Changing a minibinder against an allene oxide cyclase barrel-like protein

The binder covers a patch of strands and neighboring loops, where a tyrosine, a threonine and valines lie among charged and polar groups. This surface belongs to the target, an allene oxide cyclase barrel-like domain-containing protein from Nocardioidaceae. The binder is a helical minibinder of 88 residues.

Target sequence: MAVMAVGSTGPAQGSGARQAAGSTVRVYSTNTEESFVDVANDGPGLGDMFVFRSNLARGGHRVGHTGVVCTITSAHHDESQCLGSAKINGQGELTIQGLIAGNPKSFSFAITGGTGAYEGAQGTLTVYEVSNKVERLTFTITH

Starting binder sequence: SLIIPVEAFIEAVKEVEKKMKFKDDKDKKRFKDFGEAVLMFIVNNFKDVDEDDLDKLGEQFLKKHPNYKDLEKQLKEIMEEAKKEAKK

This is the structural model for those sequences.
């Protein structure tokens, strides 16, 4: 599960589109709540869920939060399908999904859409583990 | 002045963790929990770290985490020594 923060605030690039052909939102996430839901009450298995909530920070300020649910889709391969949203205060939401197996140091999810400033968003969320509870999230956004 | 981005400070803390030696799993876990609390504190409260004012940083951290006073002192001493070596 990814929780990362540091947003880079650079000057507007001024090329391509109103929000350049690709744009980047970089934040740190910090897990604030997490739970395992044992649906069949028989230990970790198919269909069980990991649920996460994180605080998002950039430049030392809270800028949003996430909610993510990962459902075990293969106990044998230690693999889950994750779905989630990142709310960026004053901007909008970004939705993400993808598969994750094991406990990788870095992984990626698809950006499947957004709201507000992020309406029509596509692209990639790259997650880098800084520590067990802190991750750096890089949303590479296209429209 | 020695003001660095949070990312550089995070890497310095992780480098300190790599060099630490622990006698048992309890000490190792306690230091990892401490390191986690430091990282969470830094990313949520600072854009940059003033390496010349680590005492103020430590005081702010210990207001929320007084149980780590010994480890905060140890980390601060290691960071100050590393800072001196980097200036040579």
């Amino acid at each position: 599960m990814a929780v990362m923060a540091v947003g880079s605030t650079g000057p507007a690039q001024g090329s391509g589109a109103r929000q350049a052909a690709g744009s980047t939102v970089r934040v740190y996430s910090t897990n604030t709540e997490e739970s395992f839901v044992d649906v069949a009450n028989d230990g970790p298995g198919l269909g069980d869920m990991f649920v996460f909530r994180s605080n998002l920070a950039r430049g030392g300020h809270r800028v949003g939060h996430t909610g993510v649910v990962c459902t075990i889709t293969s106990a044998h391969h230690d693999e889950s399908q994750c779905l989630g949203s990142a709310k960026i205060n004053g901007q909008g939401e970004l939705t993400i999904q993808g598969l994750i197996a094991g406990n990788p140091k870095s992984f990626s999810f698809a950006i499947t859409g957004g709201t507000g400033a992020y309406e029509g968003a596509q692209g990639t969320l790259t997650v880098y583990e800084v520590s067990n509870k802190v991750e750096r999230l890089t949303f590479t956004i296209t429209h | 002045s020695l003001i660095i981005p949070v990312e550089a400070f995070i890497e310095a803390v992780k480098e300190v963790e790599k060099k630490m030696k622990f006698k048992d799993d309890k000490d190792k876990k306690r230091f990892k929990d401490f390191g986690e609390a430091v990282l969470m504190f830094i990313v949520n409260n600072f854009k940059d770290v003033d390496e010349d004012d680590l005492d103020k940083l430590g005081e702010q951290f210990l207001k929320k985490h007084p149980n780590y006073k010994d480890l905060e002192k140890q980390l601060k001493e290691i960071m100050e020594e590393a800072k001196k070596e980097a200036k040579k």

Every structure and every verdict on binding here is computed, with nothing measured. Each mutant changes the binder and is compared with the running best, initially the starting design.

What happens on changing isoleucine 10 to glycine, in the first helix?

Prediction: The change is computed to be strongly favorable. Ile10 rests against target Tyr28, whereas Gly10 only grazes target Val130. Binder Val6 now meets Tyr28, and binder Glu7 gains packing against target Tyr128 and a salt bridge to target Arg136. Removing the side chain probably lets the helix settle closer. Gly10 is carried forward.

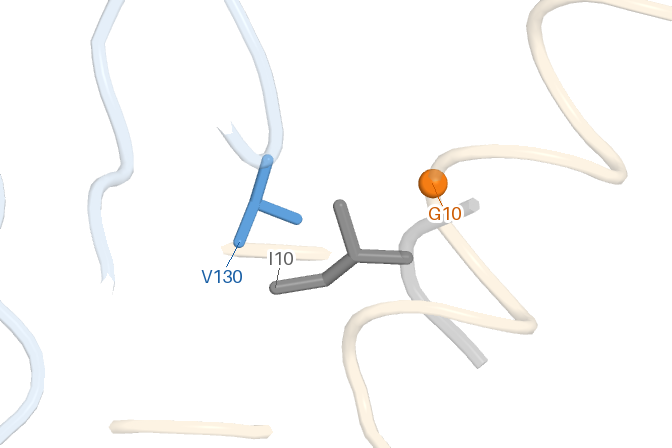
Isoleucine 10 to glycine near target Val130, with the old side chain in gray, the new residue in orange and the target in blue. Here and below, any dashes link polar atoms that lie close in one sampled model; some don't hold up in repeat predictions, and the text doesn't count them.

What about changing glycine 10 to isoleucine along with methionine 40 to alanine, in the second helix?

Prediction: This pair is computed to be strongly unfavorable. Ile10 lies against target Tyr28 and Val130, while Ala40 hardly reaches target Thr30, where methionine packs. Binder Asn44 gains a hydrogen bond to Thr30, but binder Glu11 loses its salt bridge to target Lys105. Restoring isoleucine could explain the loss by itself, so alanine's share is unknown.

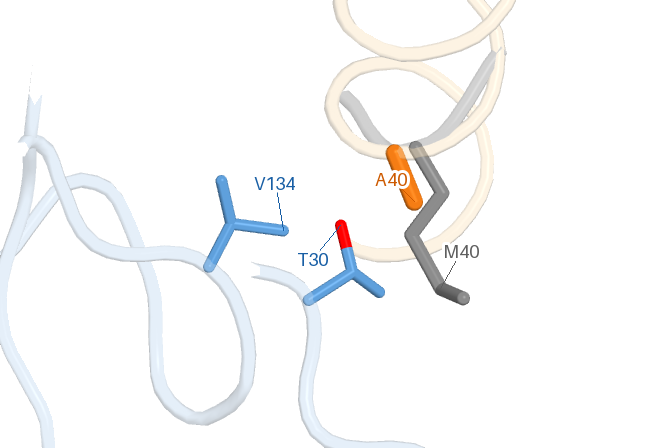
Methionine 40 to alanine, with target Thr30 and Val134.

How does valine 43 to lysine fare, in the second helix?

Prediction: It is computed to be highly unfavorable. Val43 sits against target Tyr28, and the mutant has no reliable placement on the target. A long, charged side chain is probably a poor substitute for a compact, nonpolar one beside this ring.

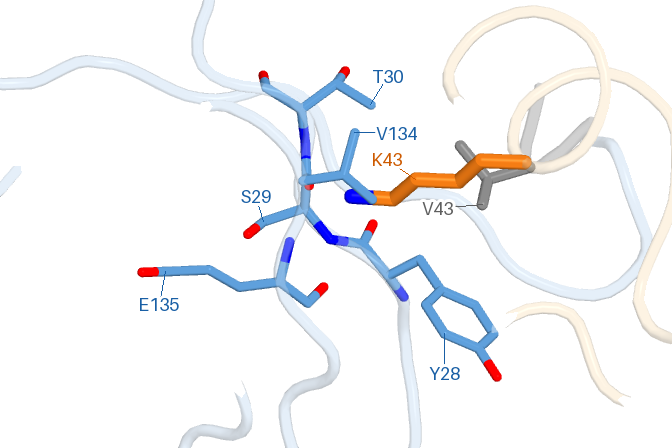
Valine 43 to lysine, with target Tyr28, Thr30 and Val134.

What follows from changing glutamate 7 to glutamine, in the first helix?

Prediction: The result is computed to be strongly unfavorable. Glu7 hydrogen-bonds to target Tyr28, pairs with target Arg136, and packs against both and against target Tyr128. With glutamine, the binder's position becomes uncertain. Since the two side chains are similar in size, the missing negative charge is the likely cause.

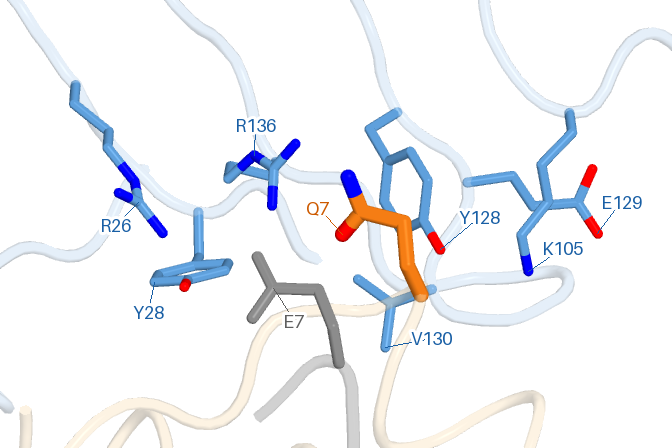
Glutamate 7 to glutamine, with target Tyr28, Tyr128 and Arg136.

What if the second helix takes both glutamate 36 to tyrosine and asparagine 45 to leucine?

Prediction: Together they are computed to be very unfavorable. Glu36 hydrogen-bonds to a target loop, at Ser131 and the backbone of Asn132 and Lys133, while Asn45 only brushes target Gly60. No dependable complex emerges for the mutant. Losing the loop bonds is a plausible cause, though the pair does not separate the changes.

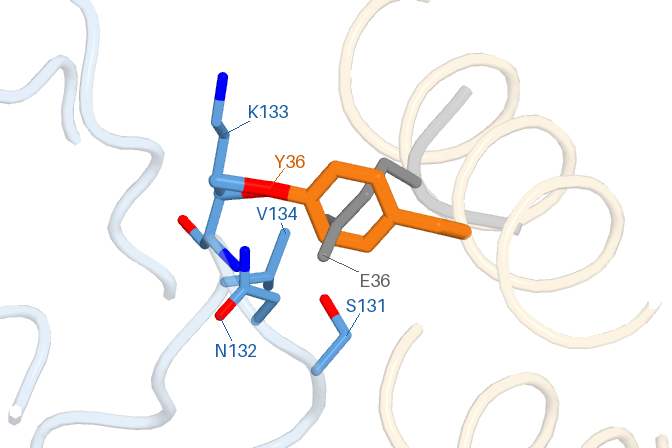
Glutamate 36 to tyrosine, with target Ser131, Asn132 and Lys133.

What does asparagine 44 to threonine do in the same helix?

Prediction: This mutant is computed to be strongly unfavorable. Asn44 makes only glancing contact with target Thr30, Ala57, Gly60 and His61, yet threonine leaves the binder without a clear placement. Such light contacts do not explain so large an effect.

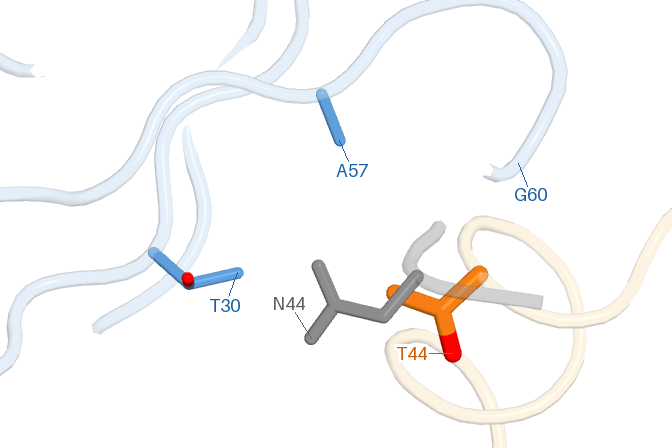
Asparagine 44 to threonine, with target Thr30, Ala57 and Gly60.

What about lysine 47 to methionine, in the loop after the second helix?

Prediction: Methionine is computed to be favorable. Lys47 packs only against target Gly59, while Met47 also reaches target Tyr28 and Arg58. Binder Val43 gains contact with target Thr30, although binder Phe46 loses its backbone hydrogen bond to target Gly60. The wider packing or the removal of the charge may help. Met47 joins the running best.

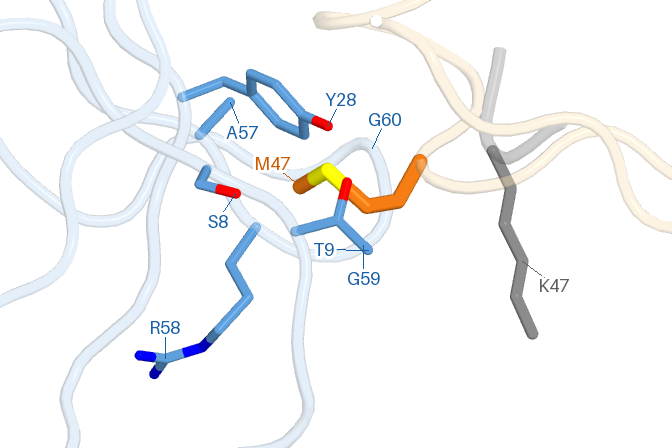
Lysine 47 to methionine, with target Tyr28, Arg58 and Gly59.

How does glutamate 36 to leucine fare alongside the loop change aspartate 48 to glutamine?

Prediction: The combination is computed to be highly unfavorable. Asp48 has no lasting target contact, whereas Glu36 holds the target's Ser131 loop through hydrogen bonds that a leucine side chain cannot make. That may be why the mutant cannot be placed reliably, but neither change is tested alone.

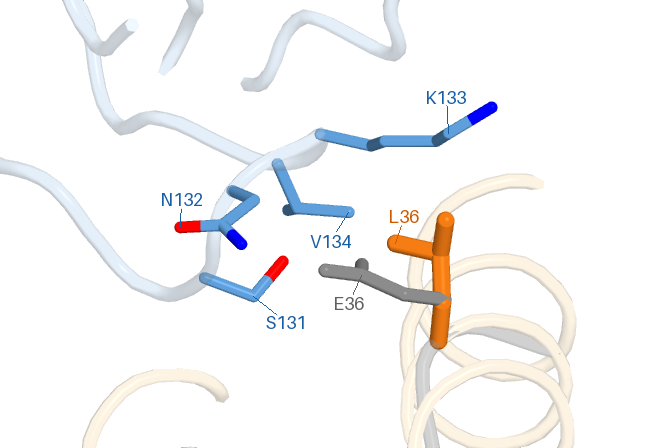
Glutamate 36 to leucine, with target Ser131, Asn132 and Lys133.

What is the effect of methionine 40 to isoleucine?

Prediction: It is computed to be roughly neutral. Ile40 keeps methionine's contact with target Thr30 but not with target Lys133, and binder Val43 loses its packing against Thr30. Either nonpolar side chain seems adequate here. The running best retains Met40.

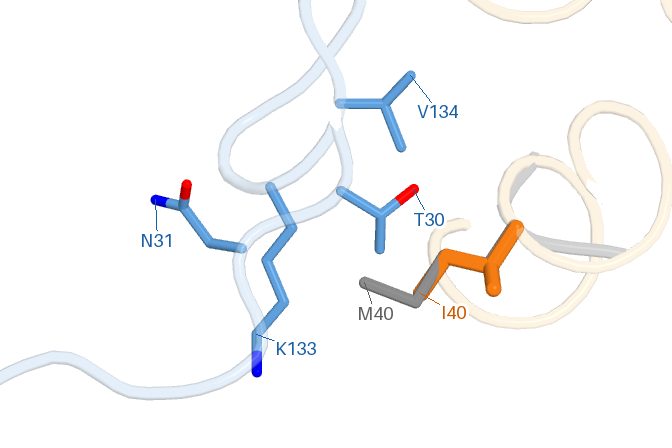
Methionine 40 to isoleucine, with target Thr30 and Lys133.

What happens with glutamate 36 to lysine?

Prediction: Reversing the charge is computed to be strongly unfavorable. Glutamate can accept hydrogen bonds from target Ser131 and the adjoining backbone, whereas lysine's side chain is a donor and would bring positive charge near target Lys133. This mismatch probably explains why no trustworthy complex appears.

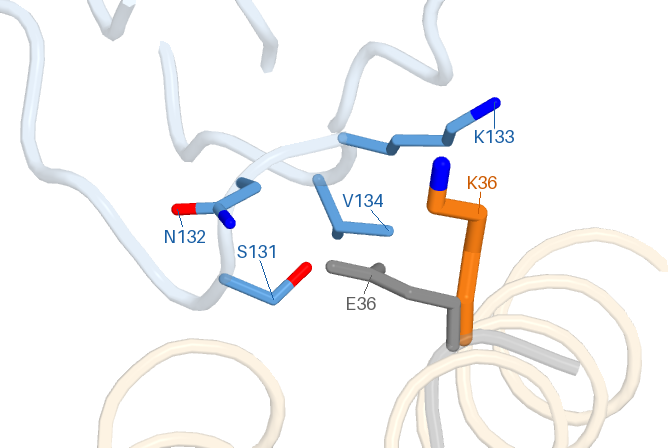
Glutamate 36 to lysine, with target Ser131, Asn132 and Lys133.

What about one change in each of the first two helices, valine 6 to leucine and asparagine 45 to glutamine?

Prediction: The pair is computed to be very unfavorable. Val6 rests on target Tyr28 and Asn45 skims target Gly60, but with both lengthened the binder's position is unresolved. Crowding is possible, and either change could be responsible.

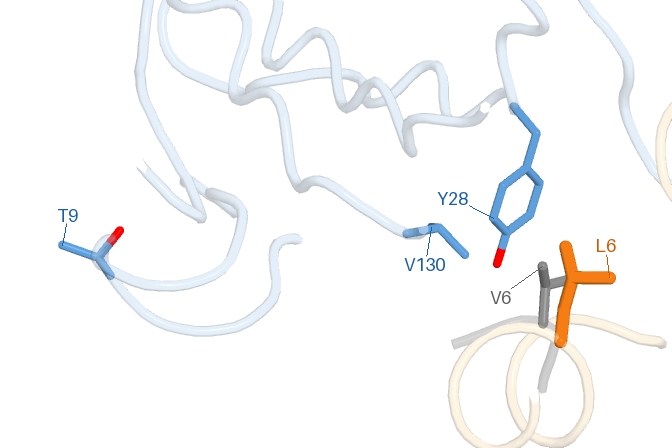
Valine 6 to leucine, with target Tyr28 and Val130.

How do valine 43 to leucine and methionine 47 to aspartate act together?

Prediction: They are computed to be strongly unfavorable. Leu43 keeps target Tyr28 but trades target Thr30 for Val134, and Asp47 retains only target Gly59. The binder shifts, so that its Glu7 no longer packs against target Tyr28 and Tyr128, and its Met40 leaves target Lys133. A new hydrogen bond from binder Glu11 to Tyr128 and a salt bridge from binder Lys14 to target Glu129 apparently do not compensate.

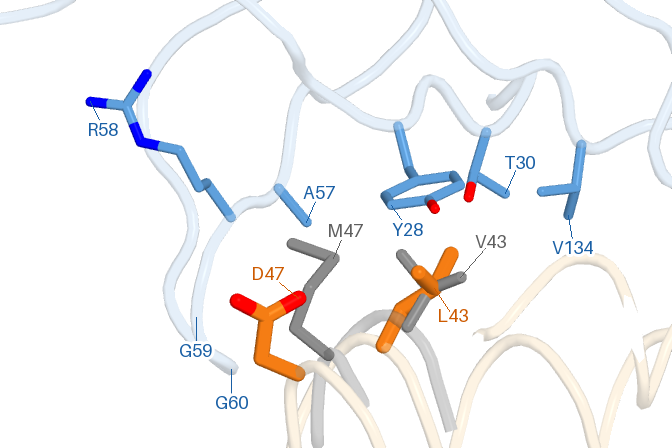
Valine 43 to leucine and methionine 47 to aspartate, with target Tyr28, Thr30, Gly59 and Val134.

What if leucine 39 to phenylalanine, in the second helix, accompanies methionine 47 to serine?

Prediction: This mutant is computed to be highly unfavorable. Leu39 lies against target Val130, and Met47 against target Tyr28, Arg58 and Gly59. With one enlarged and the other shortened, no convincing placement remains, and the two effects cannot be separated.

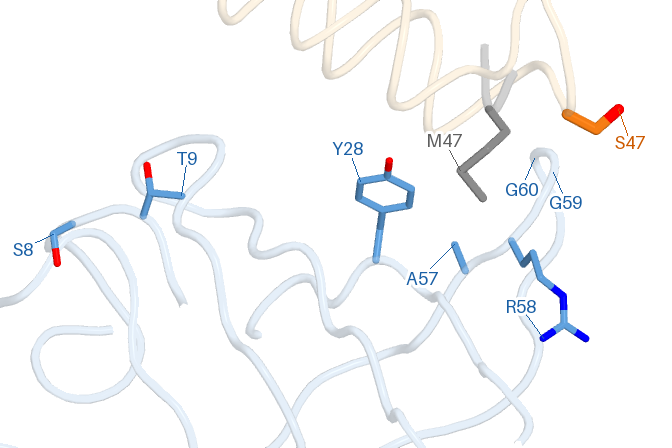
Methionine 47 to serine, with target Tyr28, Arg58 and Gly59.

What does methionine 47 to leucine do?

Prediction: Leucine is computed to be unfavorable. It touches target Gly59 but gives up Tyr28 and Arg58, and binder Glu36 loses its hydrogen bond to the backbone of target Lys133. A branched side chain may fit this spot less easily than flexible methionine.

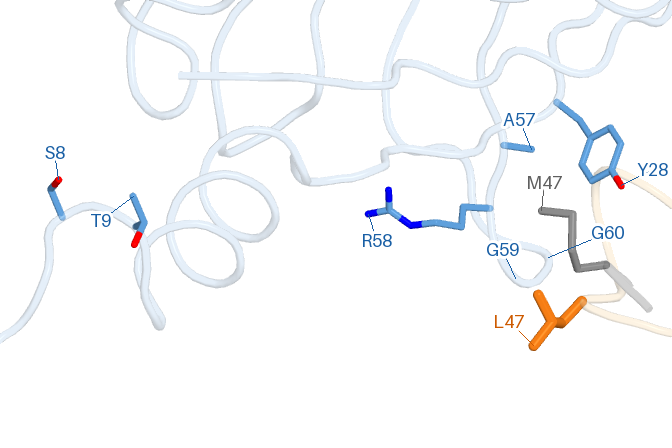
Methionine 47 to leucine, with target Tyr28, Arg58 and Gly59.

How does glutamate 36 to arginine fare?

Prediction: The change is computed to be strongly unfavorable. Glutamate's bonds to the target's Ser131 loop give way to an uncertain placement. Like lysine, arginine is a positive donor at a site that appears to need an acceptor.

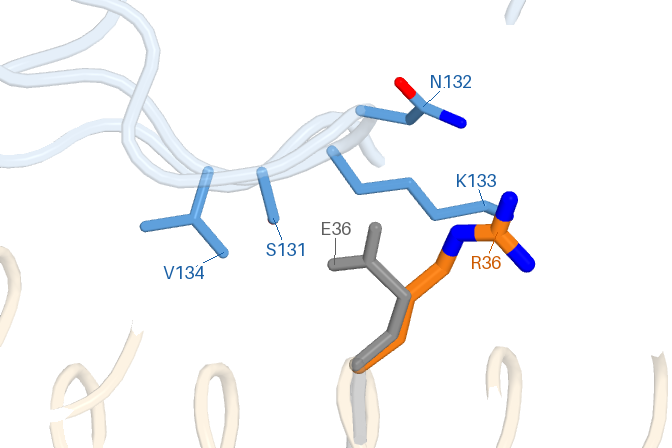
Glutamate 36 to arginine, with target Ser131, Asn132 and Lys133.

What comes of pairing methionine 40 to isoleucine with aspartate 48 to arginine?

Prediction: Together these are computed to be favorable. Ile40 keeps target Thr30 and drops target Lys133, while position 48 has no stable contact before or after. Binder Val43 loses Thr30, and binder Met47 loses target Tyr28 and Arg58, so the contacts do not explain the gain. Isoleucine alone is neutral, which points to Arg48 or the combination. Both are carried forward.

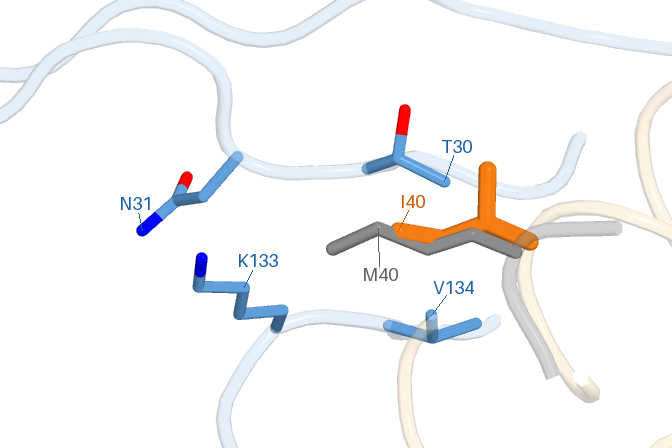
Methionine 40 to isoleucine, with target Thr30, Lys133 and Val134.

What about aspartate 27 to glutamate, in the second helix?

Prediction: The effect is computed to be about neutral. Neither residue stays in touch with the target, and the charge is conserved. Asp27 remains.

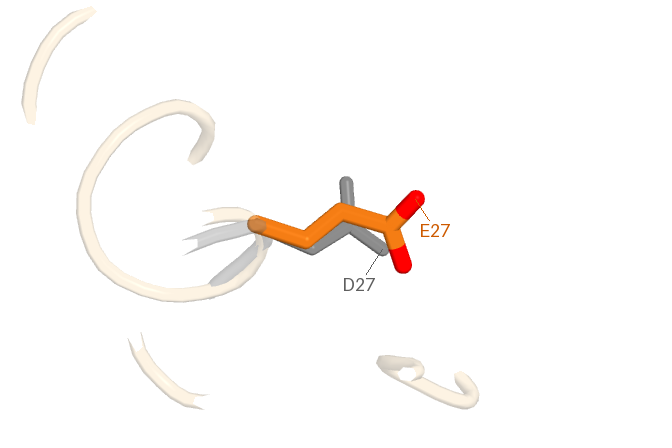
Aspartate 27 to glutamate, with no target residue near enough to draw.

What happens with leucine 39 to tyrosine?

Prediction: Tyrosine is computed to be very unfavorable. Leu39 nestles against target Val130, and the mutant cannot be positioned with confidence. A larger ring with a polar tip may not fit this nonpolar contact, a reading consistent with the phenylalanine mutant.

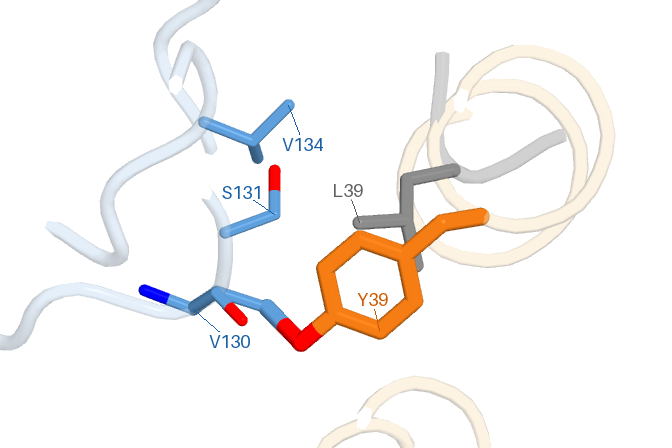
Leucine 39 to tyrosine, with target Val130, Ser131 and Val134.

What if the loop takes methionine 47 to glycine and arginine 48 to aspartate?

Prediction: The pair is computed to be favorable. Where Met47 packs against target Gly59, Gly47 only grazes Gly59 and Gly60, but Asp48 hydrogen-bonds to target Tyr28, where Arg48 has no lasting partner. Binder Val6 gains a backbone hydrogen bond to Tyr28, while binder Glu7 loses its packing there. Since Asp48 makes no such bond next to methionine, glycine may give the loop freedom to aim it. Both changes are kept.

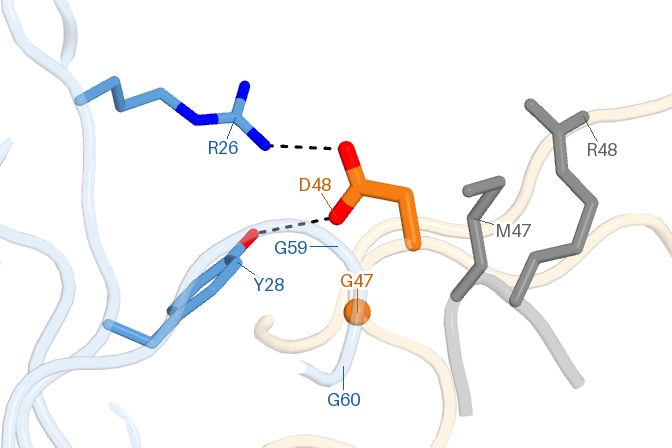
Methionine 47 to glycine and arginine 48 to aspartate, with target Tyr28, Gly59 and Gly60.

This mutant is the overall best, with a confidently modeled interface, and is computed to be far more favorable than the start. It differs by isoleucine 10 to glycine, methionine 40 to isoleucine and lysine 47 to glycine.

Final binder sequence: SLIIPVEAFGEAVKEVEKKMKFKDDKDKKRFKDFGEAVLIFIVNNFGDVDEDDLDKLGEQFLKKHPNYKDLEKQLKEIMEEAKKEAKK

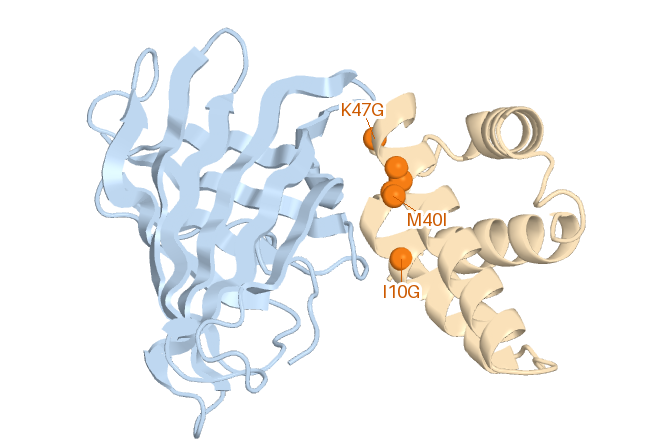
The whole final complex, with the target in pale blue, the binder in pale orange and the side chains that differ from the start as orange spheres.

The predictions favor a binder that surrounds target Tyr28 with compact nonpolar side chains, Val6 and Val43, and hydrogen-bond partners, Glu7 and Asp48. Acidic groups anchor the rest: binder Glu7 pairs with target Arg136, binder Glu11 with target Lys105, and binder Glu36 bonds to target Ser131. Leucine suits binder position 39, and methionine or isoleucine at 40 covers target Thr30. Glycine is preferred over isoleucine at 10, and does well at 47 when paired with Asp48.

In the binder, the predictions argue against neutralizing Glu7, placing positive charge at 36 or 43, putting an aromatic ring at 39, replacing Asn44 with threonine, or using leucine at 47. On this surface they favor well-placed acids and side chains modest enough to let their neighbors reach the target.